# A nanobody against an SSI family serine proteinase inhibitor

The target was an SSI family serine proteinase inhibitor from Planosporangium.

Target sequence: MTAPSAATLSAARTTLLLTAARGEDGDRVDRTAVLTCAPAGGTHPAASQACGELSSVAGEVAALSEGSGSCILMYDPVTVTLRGWWQGEEKYFRATYSNSCVLHRQTHAVFDF

Starting nanobody, numbered sequentially along the chain: QVQLVESGGGSVQAGGSLRLSCAASGYTLSNKFTGWFRQAPGKEREGVAALFWLFSFTYYADSVKGRFTVSLDNAKNTVYLQMNSLKPEDTALYYCAAPARGIIQVGGADGYDYWGQGTQVTVSA

The predicted pose of the binder on its target:
Amino acid sequence: MTAPSAATLSAARTTLLLTAARGEDGDRVDRTAVLTCAPAGGTHPAASQACGELSSVAGEVAALSEGSGSCILMYDPVTVTLRGWWQGEEKYFRATYSNSCVLHRQTHAVFDF
Amino acid sequence: QVQLVESGGGSVQAGGSLRLSCAASGYTLSNKFTGWFRQAPGKEREGVAALFWLFSFTYYADSVKGRFTVSLDNAKNTVYLQMNSLKPEDTALYYCAAPARGIIQVGGADGYDYWGQGTQVTVSA
């Protein structure tokens, strides 16, 4: 028999910093949100929905299912990052999308701030 | 009562270095955004750097990238702006700022509620 680990008893926190930057270079960040889950909160305007979507993929943004709808084929890139902790594990995600329509189709509410 | 106090300003010749400090009281810098801003005479205030220490997030304006570095001493609750390779166009009154609660616009002053009094940096040719 093993005792529960201190990390398990301390709570597996989820607290993330989300950023969006115009262009392919993530250095010109113009939007940010702090997202917490369980409970949902932070500065994210749709925290409950974003938390639910991330939970469906265990915090792996790349695993989100592509949404429906079509996007115009205009190259106006946006680069996003997610960093922090998902249920106690450090997470980092970075991707560049060809435009904001594609970003929304791929990431739903997560980067919709 | 939140207070932000800048120090470390002064005069230096072009090519020189200065380190600005922003000590906070009544406010924990490590788990919130902190921004550095500057305002030259006759110009609008501009954001030069931002830090969210907890998340290892930094931002730098294009005009200072590669020359300025932001950091935090968590034990002293003090954020720094290391300014290297200074140019006359860096001459300005420098401020640190922090949000009360909400979203900030990185690179802009929106969302920053607490401001220091400023420290003057003058770079001579």
């Amino acid at each position: 028999m093993t005792a529960p680990s201190a990390a398990t008893l301390s709570a597996a926190r989820t607290t993330l910093l989300l950023t969006a930057a115009r262009g392919e270079d993530g250095d010109r960040v113009d939007r940010t949100a702090v997202l917490t889950c369980a409970p949902a909160g932070g500065t994210h305007p749709a925290a409950s929905q974003a938390c639910g979507e991330l939970s469906s993929v265990a915090g792996e943004v790349a695993a989100l299912s592509e949404g429906s709808g079509s996007c115009i084929l205009m190259y106006d890139p946006v680069t996003v990052t997610l960093r922090g902790w998902w249920q106690g594990e450090e997470k980092y995600f970075r991707a560049t999308y060809s435009n904001s329509c594609v970003l929304h189709r791929q990431t739903h509410a997560v980067f919709d701030f | 009562q939140v207070q932000l106090v800048e120090s470390g300003g002064g005069s230096v010749q072009a090519g020189g270095s200065l380190r600005l400090s922003c000590a906070a009281s009544g406010y924990t810098l490590s788990n919130k955004f902190t921004g550095w801003f500057r305002q030259a005479p006759g110009k609008e205030r501009e954001g030069v750097a931002a830090l969210f220490w907890l998340f290892s997030f930094t931002y730098y304006a294009d005009s200072v990238k590669g020359r300025f570095t932001v950091s935090l001493d968590n034990a002293k609750n003090t954020v720094y702006l290391q300014m290297n390779s200074l140019k006359p166009e860096d001459t300005a009154l420098y401020y640190c700022a922090a949000p009360a609660r909400g979203i900030i616009q990185v690179g802009g002053a929106d969302g920053y509620d607490y401001w220091g009094q400023g420290t003057q940096v003058t770079v001579s040719a």

All structures and binding effects described here were computed, not measured.

## F52L

Phe52, in the binder's CDR2, packed against the target's Leu17 and Val34. The swap to leucine was expected to reduce affinity. No reliable pose emerged, but leucine probably covered these two aliphatic side chains less fully than a broad, flat ring.

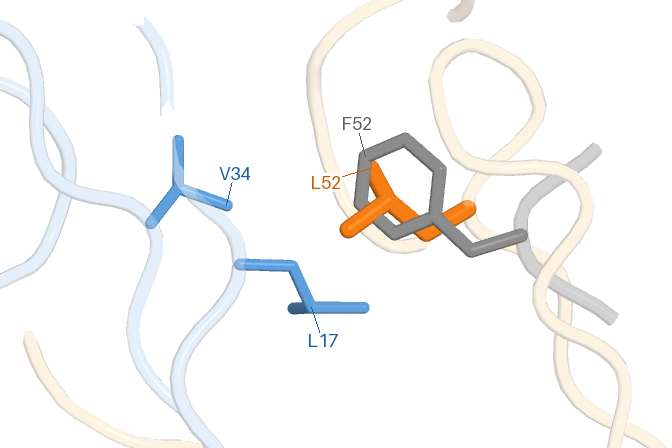
F52L beside target Leu17 and Val34, with the old side chain in gray, the new one in orange and target residues in blue. In every panel, a dashed line is a polar contact in that particular model; the text follows the consensus of the predictions, so the two can differ.

## V106D

Val106 in CDR3 rested on the target's Val29. With aspartate in its place, predicted binding was weaker. The mutant could not be placed with confidence, though a carboxylate would be a poor partner for valine and might be repelled by the target's neighboring Asp30.

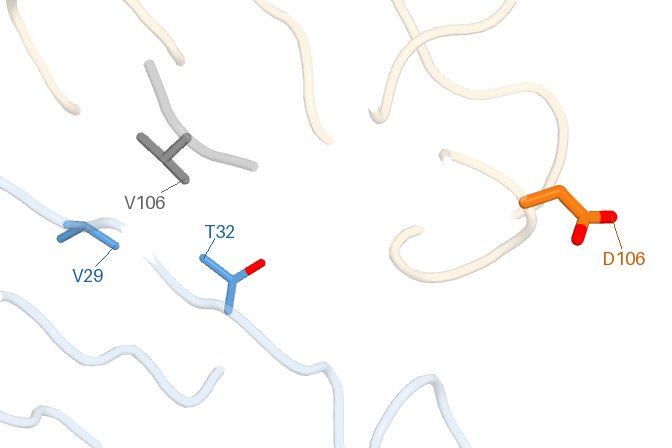
V106D, laid onto the earlier pose, with target Val29 and Thr32.

## Y59R and R101Y

Tyr59 in CDR2 grazed the target's Asp27 and Arg28, while Arg101 in CDR3 only brushed its Thr43. The calculation disfavored the double swap. With no dependable pose and two simultaneous changes, the cause remained open.

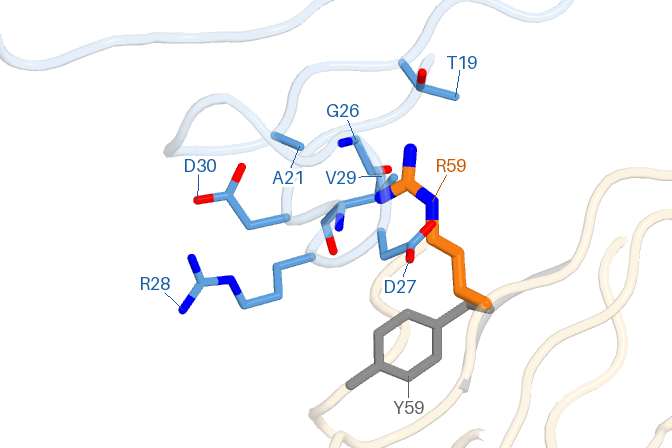
Y59R, laid onto the earlier pose, near target Asp27, Arg28, Val29 and Asp30.

## I103N

Ile103 in CDR3 packed against the target's Thr43. Replacing it with asparagine was predicted to be advantageous, and this mutant became the baseline. Asn103 hydrogen-bonded to target Thr43 and the backbone of Thr32, and packed on Thr32 and Ala33. The binder's Gln105 also settled against target Asp30. An amide probably suited this site because it could pair with polar groups that isoleucine could only cover.

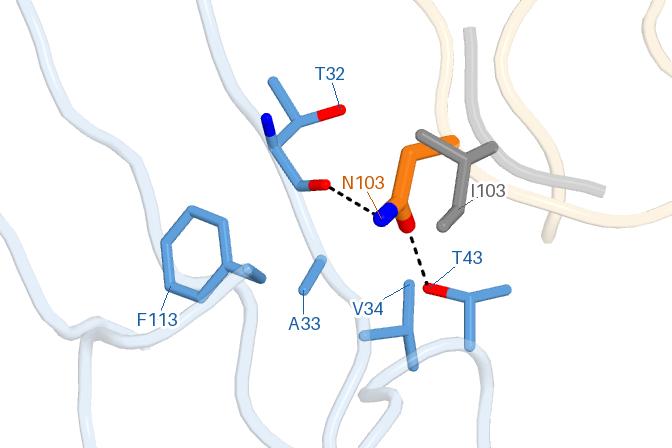
I103N among target Thr32, Ala33, Val34, Thr43 and Phe113.

## F52V

Valine was next tried in place of the binder's Phe52, the ring lying on target Leu17 and Val34. Predicted binding was far weaker, and the pose was uncertain. As with leucine, a smaller aliphatic side chain probably left this hydrophobic patch underfilled.

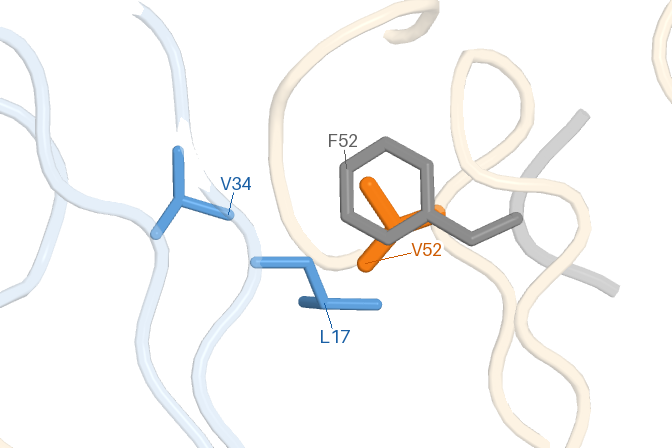
F52V beside target Leu17 and Val34.

## F55M

Phe55 in CDR2 bridged two stretches of the target, Thr15 to Leu17 and Arg83 to Trp85. The swap to methionine was predicted to be severely damaging. No trustworthy pose was found. Methionine is hydrophobic too, but its narrow, flexible chain presumably could not replace a rigid ring spanning both stretches.

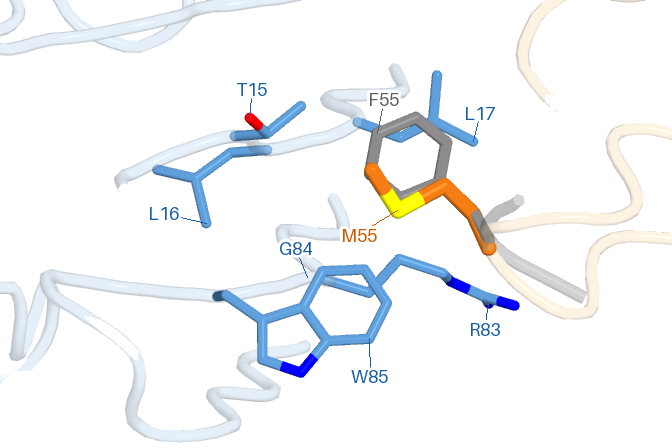
F55M with target Thr15, Leu16, Leu17, Arg83, Gly84 and Trp85.

## F52Y, G102A and I104G

This mutant altered Phe52, which lay on target Leu17 and Val34, and two CDR3 residues: Gly102, which skimmed target Thr43, and Ile104, whose backbone hydrogen-bonded to target Thr32. Together the swaps were expected to reduce affinity sharply. The pose was unresolved, and this mutant alone could not show which swap was responsible.

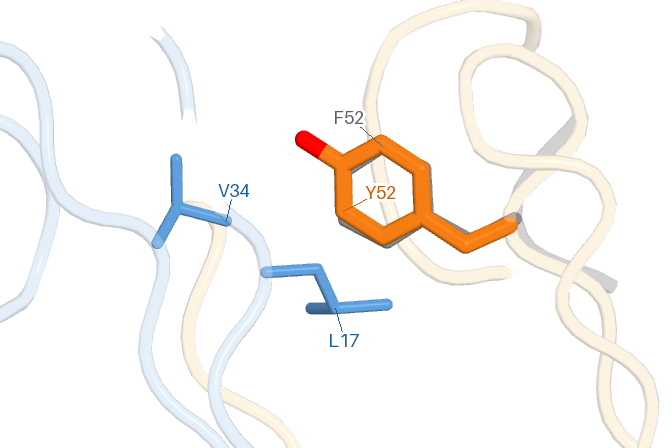
F52Y beside target Leu17 and Val34.

## F33I and Q105H

Phe33 in CDR1 packed on the target's Leu17 and Thr32, and Gln105 in CDR3 on its Asp30. The pair of swaps was disfavored by the calculation. Ile33 made no stable contact, and His105 hardly reached Asp30. The binder's Ser56 gained a backbone hydrogen bond to target Arg83, but Asn103 and Ile104 lost their bonds to Thr32. Either swap might have loosened CDR3 from the target strand.

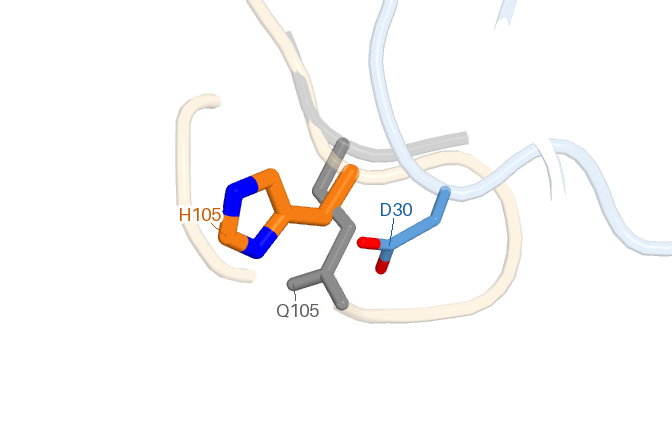
Q105H beside target Asp30.

## N103L and V106P

The binder's Asn103 hydrogen-bonded to target Thr32 and Thr43, and Val106 touched target Val29. Changing them to leucine and proline was expected to enhance affinity, giving a new baseline. Leu103 packed on Ala33 and Thr43 without those hydrogen bonds, while Pro106 spread across Val29, Asp30 and Thr32. The binder's Phe57 also reached target Thr19, and framework Asp62 formed a salt bridge with target Arg28. Proline may have stiffened CDR3 in a suitable shape, although its contribution was not isolated.

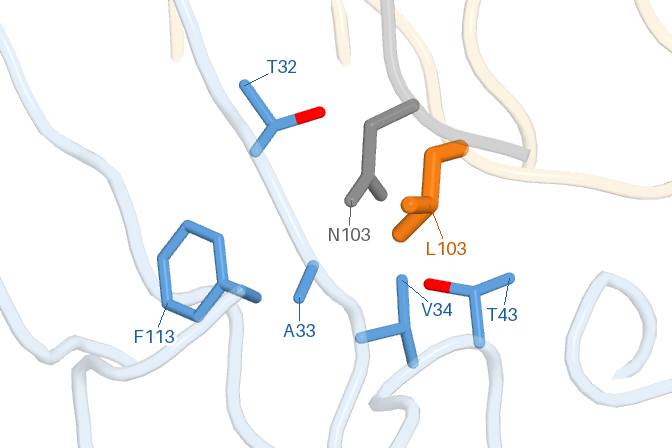
N103L among target Thr32, Ala33, Val34, Thr43 and Phe113.

## I104G

The binder's Ile104 held target Thr32 through backbone hydrogen bonds, one of them main chain to main chain. Glycine here was predicted to be highly damaging, and no convincing pose remained. Glycine can form the same bonds, so the likely cost was flexibility: a β-branched residue favors the extended backbone used in strand pairing.

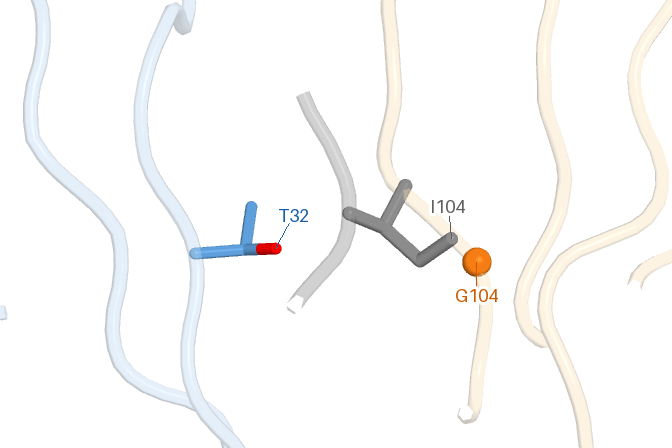
I104G beside target Thr32.

## P106S

The binder's Pro106, lying across target Val29, Asp30 and Thr32, was swapped for serine. Predicted binding was weaker. Ser106 only grazed Val29 and Asp30, and the binder lost its Asp62 salt bridge, along with the packing of Phe52 on Val34 and Gln105 on Asp30. New contacts from Tyr59 to target Asp27 and Arg28, and from Leu103 to Val34, apparently did not compensate. Serine probably offered too little nonpolar surface and too much freedom.

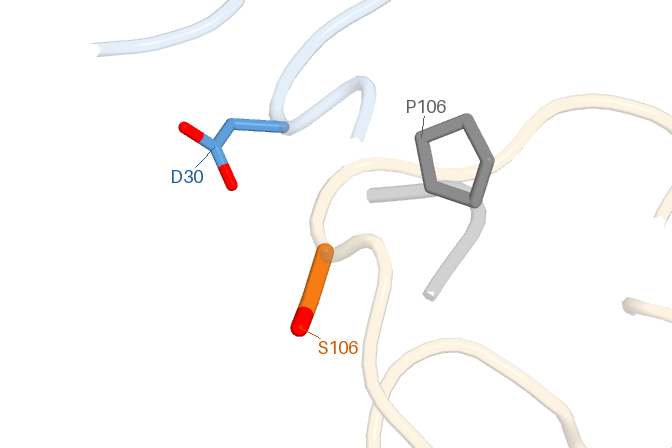
P106S near target Asp30, with the old binder laid onto the new pose.

## A100R, L103N and G108E

Of these three CDR3 residues, only Leu103 had steady contacts, with target Ala33 and Thr43. The calculation favored the triple mutant, which was carried forward as the baseline. Asn103 again hydrogen-bonded to Thr43 and the Thr32 backbone, though Pro106 slipped off target Asp30. Neither Arg100 nor Glu108 engaged the target steadily. The restored bonds were a plausible explanation, in line with I103N, but indirect effects of the two charges could not be excluded.

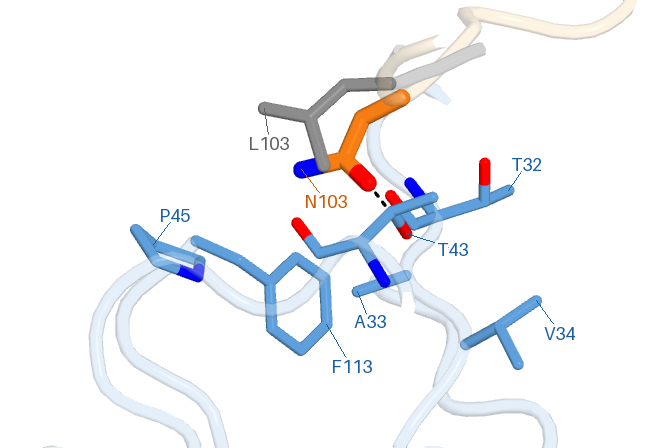
L103N among target Thr32, Ala33, Val34, Thr43, Pro45 and Phe113.

## N31D

Asn31 in CDR1 had no lasting contact with the target. Aspartate was predicted to be tolerated, with no clear gain, so the baseline was kept. The new side chain also stayed clear of the target, which probably explained why its charge mattered so little.

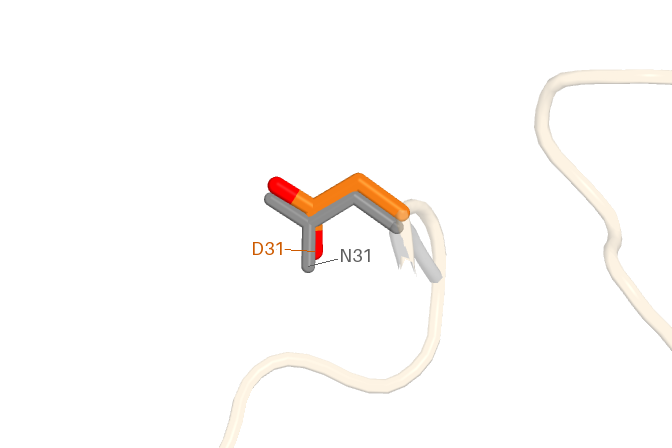
N31D, with no target residue close enough to be drawn.

## P106R

Arginine replaced the binder's Pro106, which now packed on target Val29 and Thr32. The swap was expected to reduce affinity greatly. Arg106 made a main-chain hydrogen bond with target Asp30 but no salt bridge. The binder's Tyr59 gained packing on Asp27 and Arg28, and Asn103 a bond to Thr32. However, the Asp62 salt bridge disappeared, as did the packing of Asn103 on Ala33 and Gln105 on Asp30. Taken with aspartate and serine, arginine suggested that this site preferred a compact, nonpolar residue.

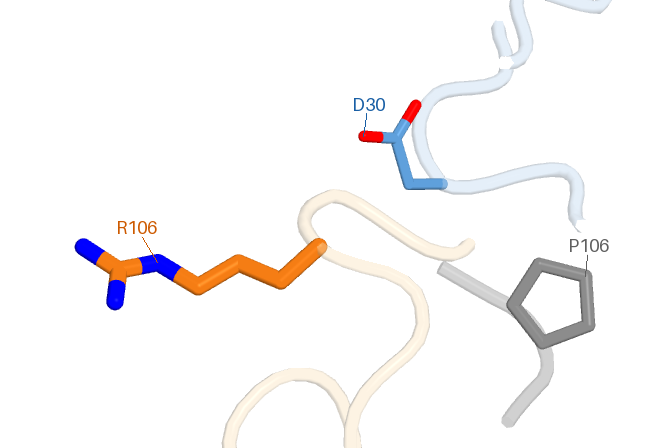
P106R near target Asp30, with the old binder laid onto the new pose.

## S56T

In this baseline, Ser56 in CDR2 hydrogen-bonded through its backbone to target Arg83. Threonine left predicted binding essentially unchanged and was not adopted. The bond persisted, presumably because an extra side-chain methyl did little to the main chain.

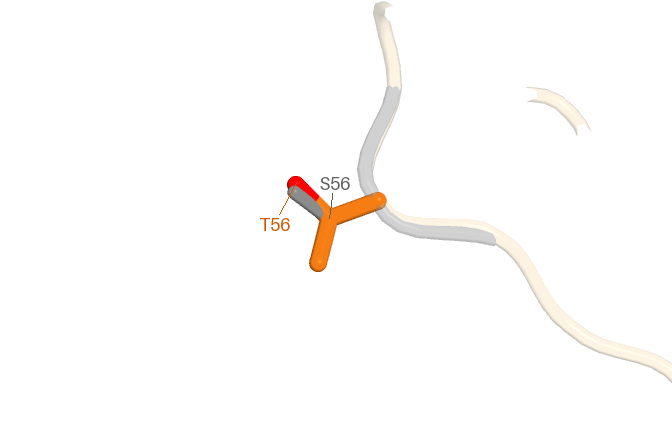
S56T, with no target residue near enough to be drawn.

## G102A and I104G

The binder's Gly102 lightly touched target Thr43, and Ile104 was paired with the backbone of target Thr32. Swapping both was predicted to be damaging. Ala102 merely brushed Val34 and Thr43, and Gly104 kept only a faint contact with Thr32. Between them, Asn103 lost its bond to Thr43 and its packing on Thr32 and Ala33. Since I104G had been disfavored alone, a slackened backbone at 104 was the likelier cause.

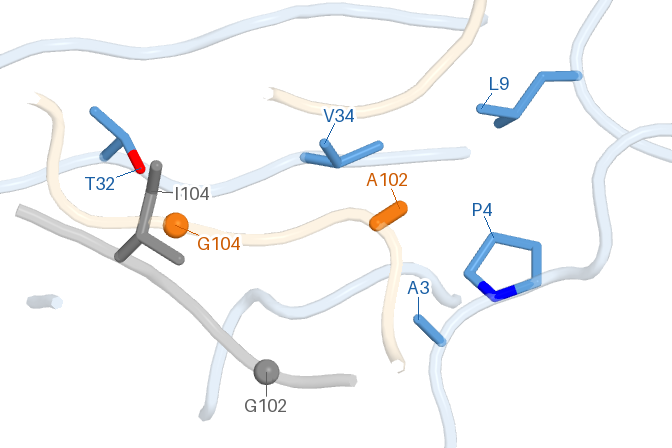
I104G and G102A near target Thr32 and Val34, with the old binder laid onto the new pose.

## Q105N

Gln105 in CDR3 packed against target Asp30. Shortening it to asparagine was expected to enhance affinity, and the mutant became the baseline. Asn105 packed on the same residue, so the contacts did not explain the gain. A shorter amide may simply have had less freedom to lose on binding.

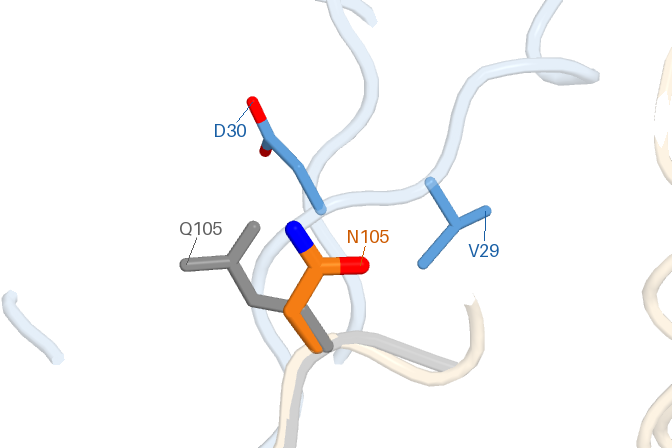
Q105N beside target Val29 and Asp30.

## F52Y

The binder's Phe52, still on target Leu17 and Val34, was changed to tyrosine on its own. The swap was predicted to be neutral, and phenylalanine was retained. Tyr52 kept both contacts, suggesting that the aromatic ring mattered and the hydroxyl added little. This also made tyrosine an unlikely culprit in the earlier mutant that combined it with G102A and I104G.

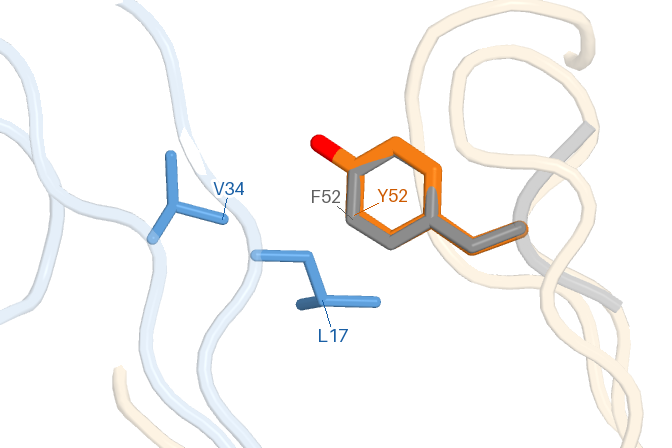
F52Y with target Leu17 and Val34.

## What the predictions favored

The best design carried A100R, I103N, Q105N, V106P and G108E, all in CDR3. Its interface was modelled with confidence, and its predicted binding was far stronger than that of the starting nanobody.

Final sequence: QVQLVESGGGSVQAGGSLRLSCAASGYTLSNKFTGWFRQAPGKEREGVAALFWLFSFTYYADSVKGRFTVSLDNAKNTVYLQMNSLKPEDTALYYCAAPRRGNINPGEADGYDYWGQGTQVTVSA

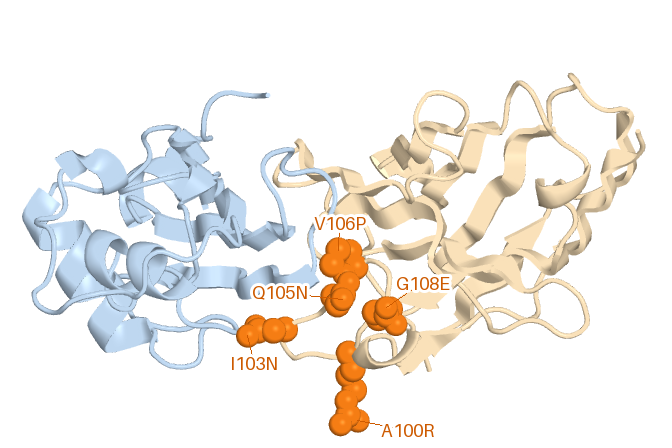
The final complex, with the target in pale blue, the binder in pale orange and side chains that differ from the start as orange spheres.

The predictions favored an aromatic cover over the target's Leu17, supplied by the binder's Phe33, Phe52, Phe55 and Phe57, with Leu54 alongside on target Trp85. Position 52 accepted phenylalanine or tyrosine, and position 55 preferred its ring to methionine. At the edges, framework Asp62 and Lys65 formed salt bridges with target Arg28 and Asp27, and the backbone of Ser56 bonded to target Arg83, although the value of these links was not tested directly.

Along the target's Val29 to Ala33, the calculations favored a firm, closely fitting CDR3. That meant asparagine at 103 to hydrogen-bond with Thr43, isoleucine at 104 to support backbone pairing with Thr32, a short amide at 105 against Asp30, and compact, nonpolar proline at 106 over Val29. The changes they argued against were aliphatic replacements for the rings at 52 and 55, glycine at 104, and polar or charged side chains at 106.